# Shaping a nanobody against ribosome-recycling factor

The target was ribosome-recycling factor from Bacteroidota, possibly just one domain of it: MIRLFLPPLTEERRKELVKKCQGEGEHSKIAIRNIRRDAIEHIKKLQKNGLSEDAAKDAEADMQQITDKFTAQVEKHLDAKEKEIMSV

The starting binder was a 121-residue nanobody: QVQLQESGGGLVQPGGSLRLSCAASGRISSVLFASWFRQAPGKEREFVAVALAGGTQTFYADSVQGRFTVSRDDAKNTVYLQMNSLKPEDTAVYYCAILALTPGERSESYWGQGTQVTVSS

Predicted complex (target, then binder):
Amino acid sequence: MIRLFLPPLTEERRKELVKKCQGEGEHSKIAIRNIRRDAIEHIKKLQKNGLSEDAAKDAEADMQQITDKFTAQVEKHLDAKEKEIMSV
Amino acid sequence: QVQLQESGGGLVQPGGSLRLSCAASGRISSVLFASWFRQAPGKEREFVAVALAGGTQTFYADSVQGRFTVSRDDAKNTVYLQMNSLKPEDTAVYYCAILALTPGERSESYWGQGTQVTVSS
């Protein structure tokens, strides 16, 4: 089995890669907030067309829980990736 | 461009059943909300059912509760409406609507063209 050896990263290059990961994480969090806003607007359209107020509140709470979970997953993924970059 | 195609409508006798399908095509990462609406002649469009993203939460209009079931097959980007114990009052054009996540982490709403359901003797 032949394995290609990759050269070690400099500390300066590692810091650059961490910055890029943090930027990608912030972009993802912004996208999640936009998705939450669009979902709330969609639920309001459902209310205008006969969805009950109680069901709309439940749907909004569900969307909040889902988007909070996605945000936490982004943060967890970023933490793991930063540790991986700094350990190599 | 995302497109929705509804199918499964038709003529059925009272008490019968139909299953509507709404297949989404195009570049979709996931379906966030999947809902059904209907519009009878001379009436305003009304909400029928919705299935929420990621969970098992579904909500129905009071007039169809217990008779209709919304479901989704996310692997196929397809939404279903199982309609049982149909009544003449269920006669309408049925529309599907989705809120979808597309590549690039954007969300957009899409509407189908509708499928006719007629419940008559």

The site was mostly helical. On the target, one stretch ran from Ser28 past Ile35, Asp38 and His42 to Asn49, a loop supplied Gly50 and Leu51, and another helical stretch ran from Ala55 past Asp58, Asp62 and Met63 to Phe70. The nanobody met it with all three CDR loops and with framework residues Phe37 and Phe47. Numbering is sequential along each chain and follows no antibody scheme.

Every structure and binding outcome here was computed by a prediction model, not measured. Each trial was built on the best design so far, the incumbent, and compared with it.

## The CDR3 edge and the acidic patch

The first trial put tyrosine in place of Ser107, a CDR3 residue that hydrogen-bonded to the target's Asp38. The mutation was predicted to be damaging and was dropped. The model could not place the variant with confidence, so any explanation is tentative, but a long phenolic side chain may not fit where serine did.

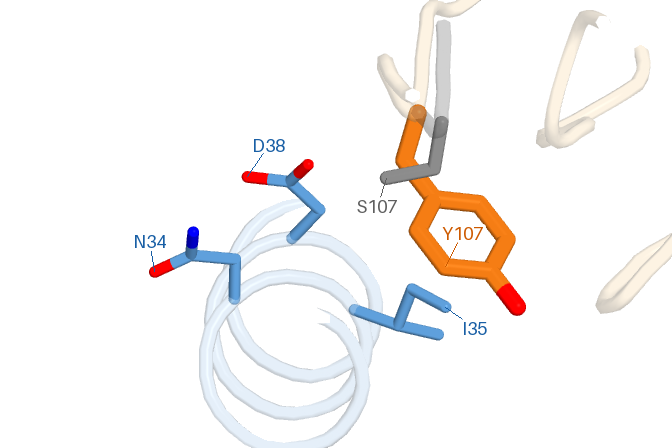
Tyrosine (orange) in place of Ser107 (gray), with the variant laid onto the earlier design's pose beside target Asn34, Ile35 and Asp38 (blue). Each close-up shows one of several predicted models, with close polar atoms joined by dashes; a bond that most other predictions lack is treated as absent in the text.

Next came arginine in place of Gln57 in CDR2, with leucine in place of Glu105 in CDR3. The old residues had rested against target Asp62 and Ala31, respectively. The pair scored above the starting design and became the incumbent. Arg57 formed salt bridges with target Asp58 and Asp62, while Leu105 touched Ser28 as well as Ala31. A positive charge suits an acidic patch and leucine suits a methyl group, so either could have helped.

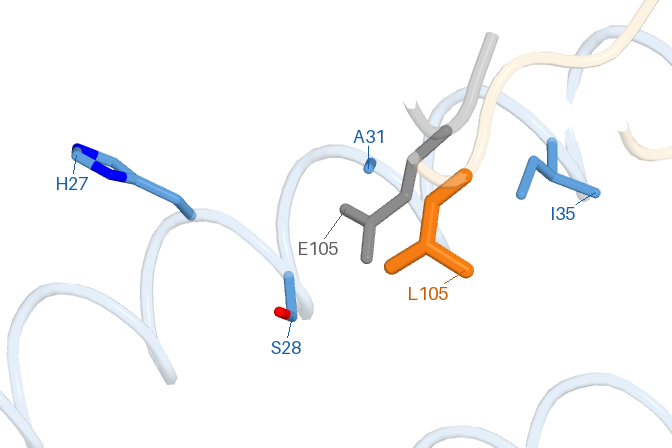
Leucine in place of Glu105, near target Ser28, Ala31 and Ile35.

Glycine in place of Thr56 altered a CDR2 position with no lasting contact with the target. It was predicted to stabilize the complex and was kept. Gly56 made no contact either, but neighboring Arg57 now lay against target Asp58 and hydrogen-bonded to its backbone. Glycine's flexibility may have let the loop settle the arginine more closely.

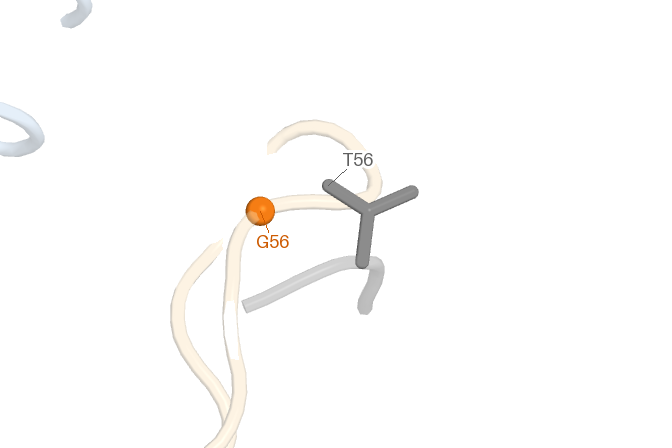
Glycine in place of Thr56, with no target residue close enough to draw.

The following trial tried leucine in place of Phe59, whose ring lay across target Leu51, Ala55, Asp58 and Ala59. This scored below the incumbent. Leucine reached only Ala55, the binder's Phe47 lost touch with target Asn49, and Arg57 lost its bond to the Asp58 backbone. The broad ring probably covered a surface that leucine was too small to span.

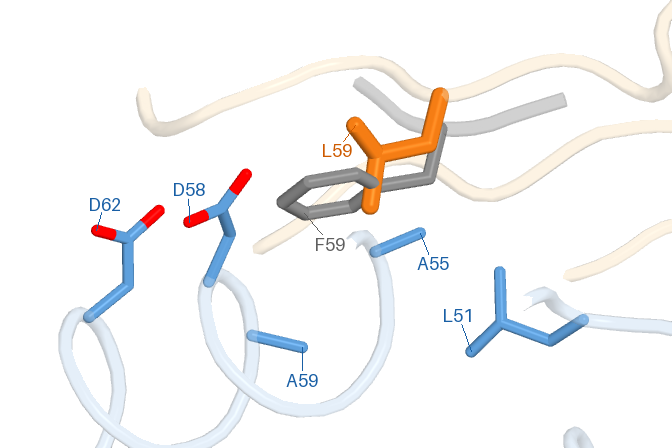
Leucine in place of Phe59, facing target Leu51, Ala55, Asp58 and Ala59.

Histidine in place of Ser107 revisited the hydrogen bond to target Asp38. The mutation was predicted to be tolerated, with no real gain, so serine stayed. Histidine preserved the bond and added contact with target Ile35. Unlike tyrosine, this smaller ring apparently fitted while still offering a well-placed donor.

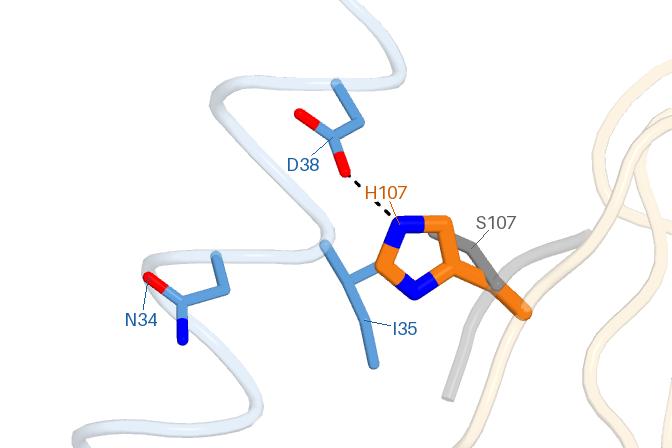
Histidine in place of Ser107, beside target Asn34, Ile35 and Asp38.

## The surfaces around target Phe70 and His42

Lysine in place of Ala53 lengthened a CDR2 side chain that had only grazed target Ile66. It was predicted to be advantageous and joined the incumbent. Lys53 lay against both Ile66 and Phe70 of the target. No salt bridge appeared, so the benefit probably came from its hydrocarbon stem reaching a nonpolar surface.

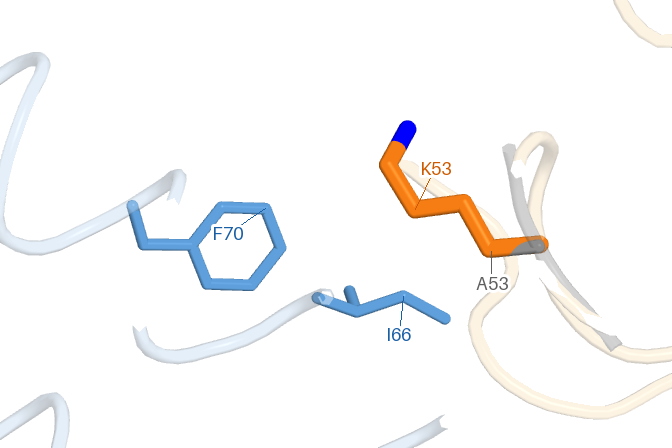
Lysine in place of Ala53, next to target Ile66 and Phe70.

One trial combined isoleucine in place of Val31 and isoleucine in place of Phe33, both in CDR1, with aspartate in place of Ser109 in CDR3. Val31 had no persistent contact, Phe33 sat among target Ala39, His42, Ile43 and Met63, and Ser109 brushed His42. The variant scored above the incumbent, and all three mutations were carried forward.

Ile31 remained out of contact, and Ile33 kept the ring's partners. Asp109 hydrogen-bonded to target His42 and formed a salt bridge with Lys45. The binder's Ser35 also gained a hydrogen bond to His42, and its Leu99 gained contact with Asp38. A closer fit around His42 seemed likely, although this trial alone could not assign the credit.

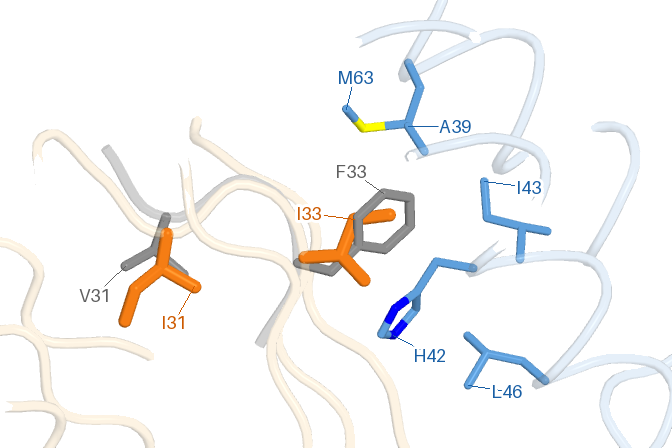
Isoleucine in place of Phe33 and of Val31, with target Ala39, His42, Ile43 and Met63.

Glycine in place of Ala34 trimmed a CDR1 residue that did not engage the target. The variant scored level with the incumbent and was not kept. Gly34 likewise touched nothing on the target, and Lys53 slipped away from target Ile66 at no evident cost. Added flexibility apparently offered little here.

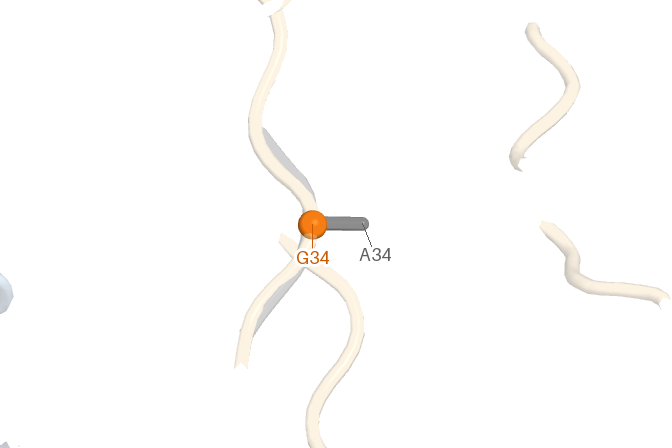
Glycine in place of Ala34, with no target residue near enough to show.

Threonine in place of Asp109 removed the carboxylate that engaged target His42 and Lys45. This was predicted to be tolerated, though without benefit, and aspartate remained. Threonine held the hydrogen bond to His42 but gave up the salt bridge. That suggested the charge pair contributed little, perhaps because water competes well for such groups.

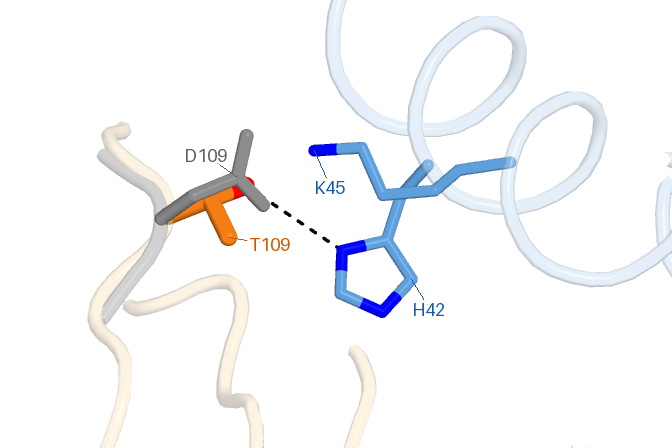
Threonine in place of Asp109, near target His42 and Lys45.

## Nonpolar contacts along the helices

Tyrosine in place of Leu101 changed a CDR3 residue resting on target Ile35. The mutation was predicted to destabilize the complex. Tyrosine still touched Ile35, but the binder's Leu105 lost target Ser28 and Ile35, and its Ser35 lost the bond to His42. The rigid ring may have pushed the surrounding loop out of position.

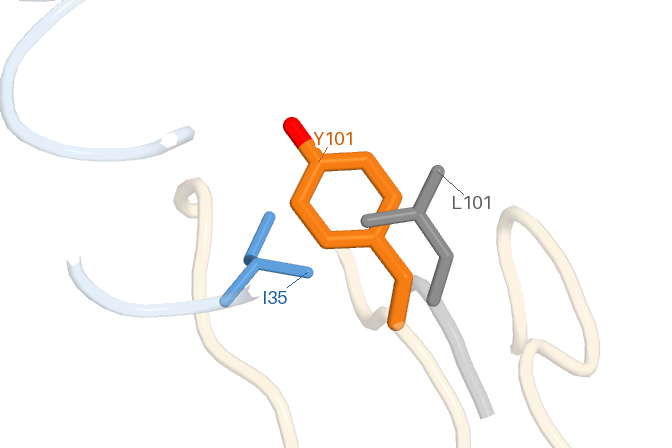
Tyrosine in place of Leu101, against target Ile35.

Lysine in place of Ile33 brought a charge among target Ala39, His42, Ile43 and Met63. It scored below the incumbent. Of those partners, lysine retained only His42. Some CDR3 contacts appeared, but the binder's Ser35 lost its bond to His42 and Leu52 lost Met63. A largely nonpolar hollow probably offered nothing to compensate for burying an ammonium group.

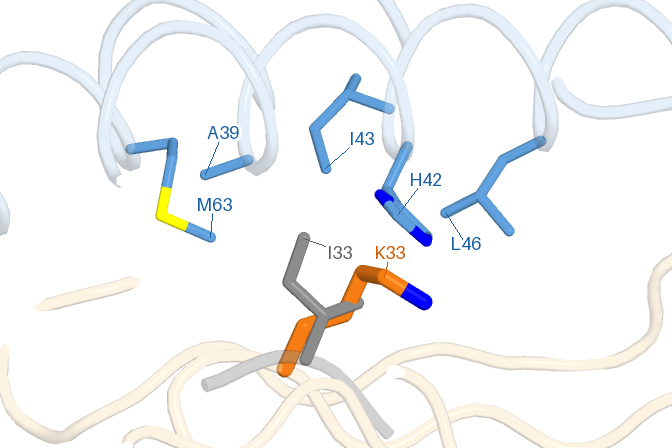
Lysine in place of Ile33, among target Ala39, His42, Ile43 and Met63.

Tyrosine in place of Leu52 in CDR2 was paired with glutamine in place of Ile98 in CDR3. Leu52 had touched target Ala59, Asp62 and Met63, whereas Ile98 only skimmed His42. Together they were predicted to be severely damaging. Tyr52 lost Asp62, Arg57 lost its backbone-mediated hydrogen bonds, and Phe59 lost target Asp58, while Gln98 still skimmed His42. Tyrosine may have crowded CDR2, or glutamine may have disturbed the nanobody's own packing.

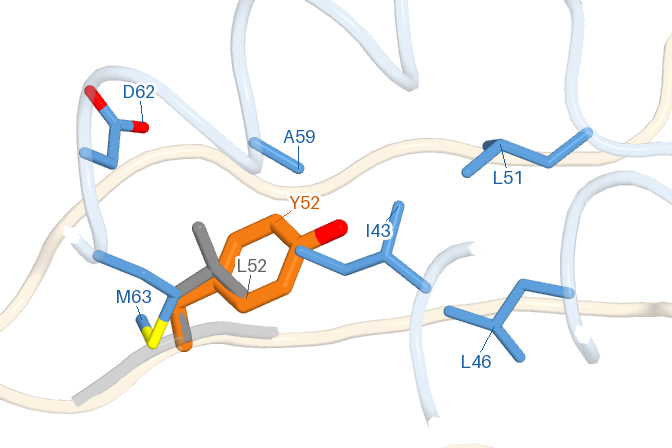
Tyrosine in place of Leu52, near target Ala59, Asp62 and Met63.

Phenylalanine in place of Ile33 restored the original residue opposite target Ala39, His42, Ile43 and Met63. The reversion scored below the incumbent, which showed that isoleucine itself contributed to the predicted gain. The ring kept the same partners, but the binder's Ser35 lost target His42 and its Leu99 lost Asp38. The smaller isoleucine probably let its neighbors approach the helix more closely.

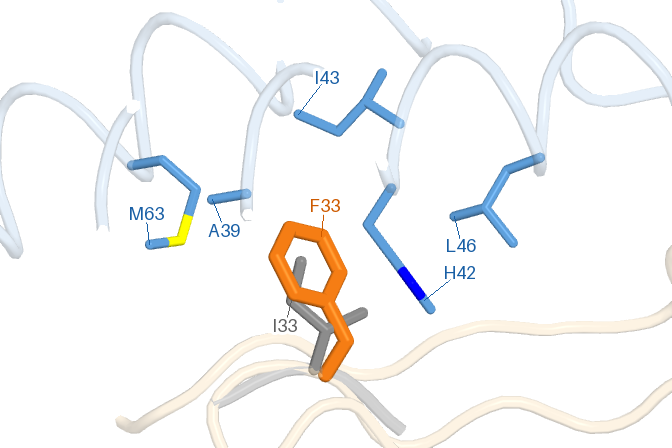
Phenylalanine in place of Ile33, among target Ala39, His42, Ile43 and Met63.

## CDR2 and the second helical stretch

Isoleucine in place of Arg57 came with glycine in place of Leu99. The arginine had bonded to target Asp58 and Asp62, and the CDR3 leucine had covered Asp38, Ala39 and His42. The pair scored far below the incumbent, and no reliable arrangement of the complex emerged. Losing charge pairing on one helix and packing on the other may have been too much, but their shares could not be separated.

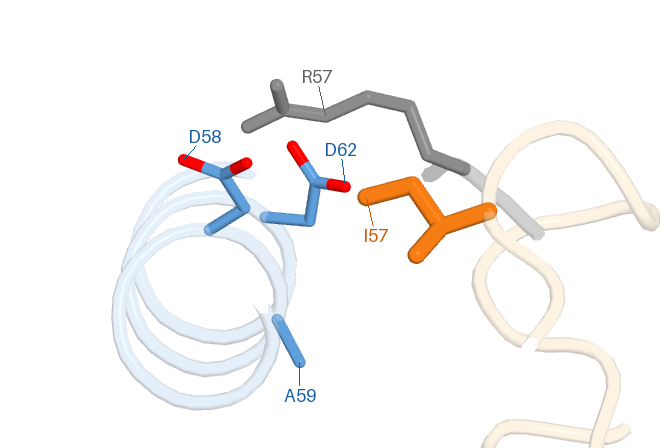
Isoleucine in place of Arg57, with target Asp58, Ala59 and Asp62.

Phenylalanine in place of Arg57 changed the partner of target Asp58 and Asp62 on its own. It was predicted to destabilize the complex. The ring lay against those residues and Ala59 but formed no salt bridges or hydrogen bonds, and Lys53 lost target Ile66 and Phe70. Covering carboxylates without giving them a polar partner was the likely problem.

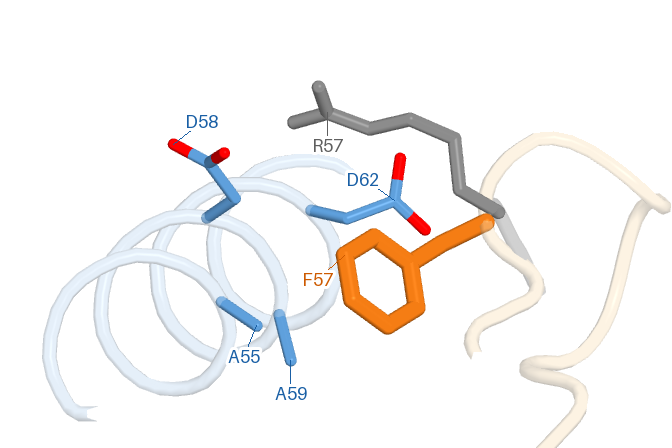
Phenylalanine in place of Arg57, facing target Asp58, Ala59 and Asp62.

Leucine in place of Lys53, which touched target Ile66 and Phe70, was tried with leucine in place of Thr102, a CDR3 residue without stable contact. The predicted effect was neutral, and neither was adopted. Leu53 kept the same partners, and Leu102 stayed off the target. This supported the idea that position 53 needed nonpolar reach more than charge.

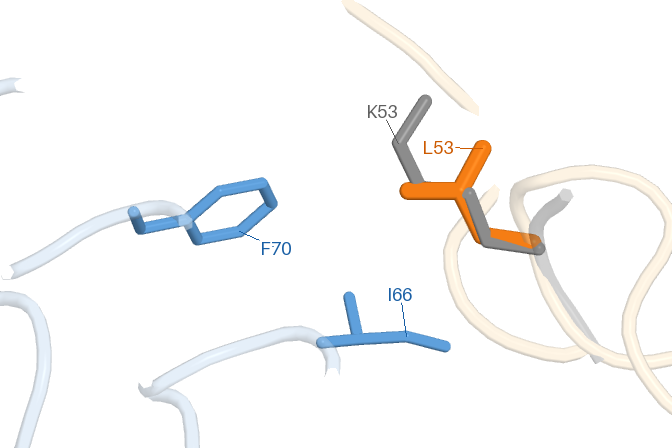
Leucine in place of Lys53, beside target Ile66 and Phe70.

## Contacts across the three loops

Another trial combined glycine in place of Val50, asparagine in place of Leu52 and glutamine in place of Ser107. These had contacted, in turn, target Leu46, the patch of Ala59, Asp62 and Met63, and Asp38. The combination was predicted to be strongly damaging, and the model found no trustworthy docking. Stripping nonpolar surface from CDR2 is a plausible cause, though glutamine may have contributed.

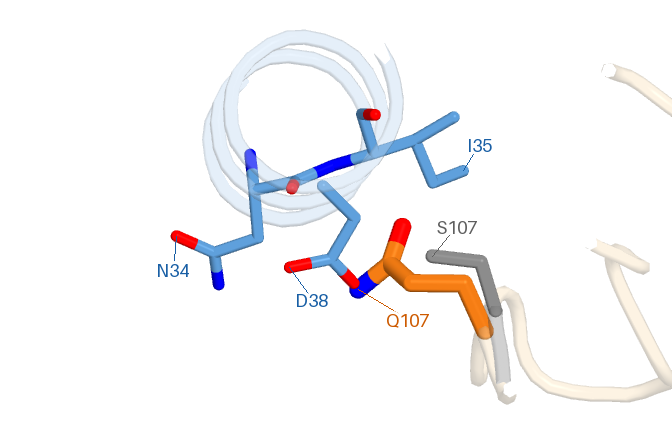
Glutamine in place of Ser107, with the variant laid onto the earlier design's pose near target Asn34, Ile35 and Asp38.

Tyrosine in place of Ile33 set a polar-tipped ring at the position facing target Ala39, His42, Ile43 and Met63. The incumbent scored above this variant. Tyrosine kept only His42 and Met63, and the bond from the binder's Ser35 to His42 disappeared, as it had with lysine and phenylalanine. The hollow seemed to favor a compact aliphatic group.

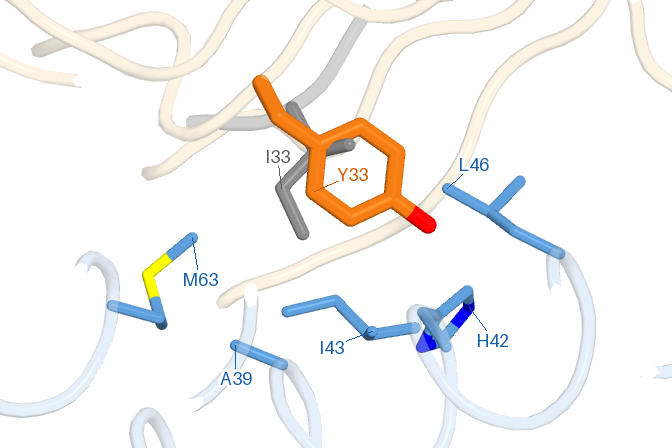
Tyrosine in place of Ile33, among target Ala39, His42, Ile43 and Met63.

Methionine in place of Leu52, histidine in place of Arg57 and methionine in place of Leu101 were tested together. Leu52 had touched target Ala59, Asp62 and Met63, Arg57 had bonded to Asp58 and Asp62, and Leu101 had touched Ile35. The set was predicted to be tolerated but no better, and was not kept. Met52 preserved its partners, His57 hydrogen-bonded to Asp62 without salt bridges, and Met101 reached Phe70 as well as Ile35. Similar chemistry may have sufficed, or small gains may have offset losses.

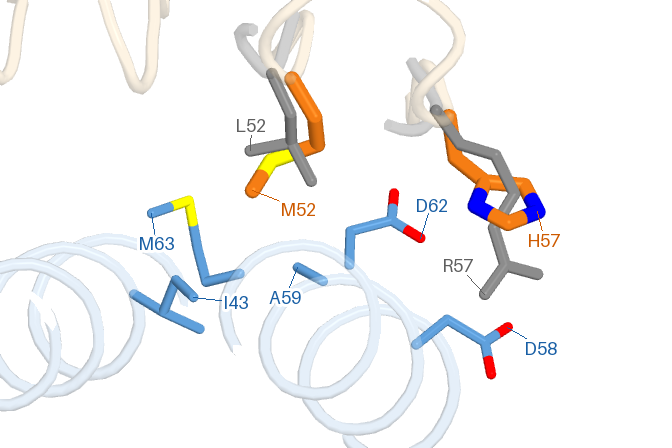
Methionine in place of Leu52 and histidine in place of Arg57, near target Asp58, Ala59, Asp62 and Met63.

## What this target wants

The best design overall came from the seventh trial and carried Ile31, Ile33, Lys53, Gly56, Arg57, Leu105 and Asp109. It scored far above the start, with a confidently predicted interface.

Its sequence was: QVQLQESGGGLVQPGGSLRLSCAASGRISSILIASWFRQAPGKEREFVAVALKGGGRTFYADSVQGRFTVSRDDAKNTVYLQMNSLKPEDTAVYYCAILALTPGLRSEDYWGQGTQVTVSS

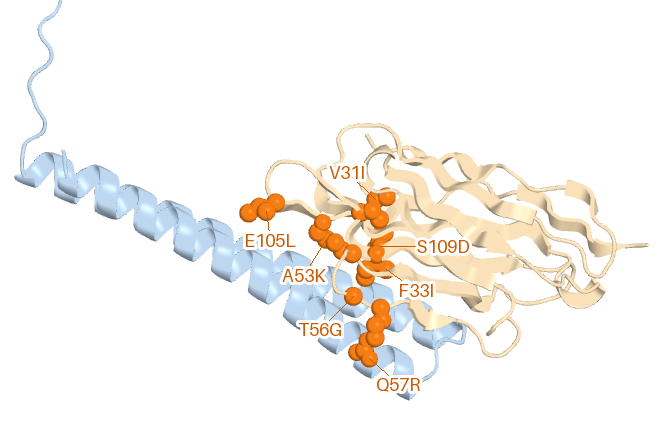
The whole final complex, with the target pale blue, the binder pale orange and the side chains that differ from the start as orange spheres.

The predictions favored a nonpolar center, with compact isoleucine at binder position 33, a broad phenylalanine at 59, and leucine or possibly methionine at 52 and 101. Binder Val50, Leu99 and Leu105 extended that surface, although none was changed alone. Framework Phe37 and Phe47, never varied, covered target Leu46 and Asn49. Position 53 did best with a side chain long enough to reach target Ile66 and Phe70.

Around that center, the predictions favored polar partners: arginine or perhaps histidine at binder position 57 for the acidic patch, helped by glycine at 56, serine or histidine at 107 for target Asp38, and aspartate or threonine at 109 for His42. They disfavored lysine or aromatic rings at 33, leucine at 59, tyrosine at 101 or 107, a nonpolar ring at 57, and combinations that stripped nonpolar side chains from the center.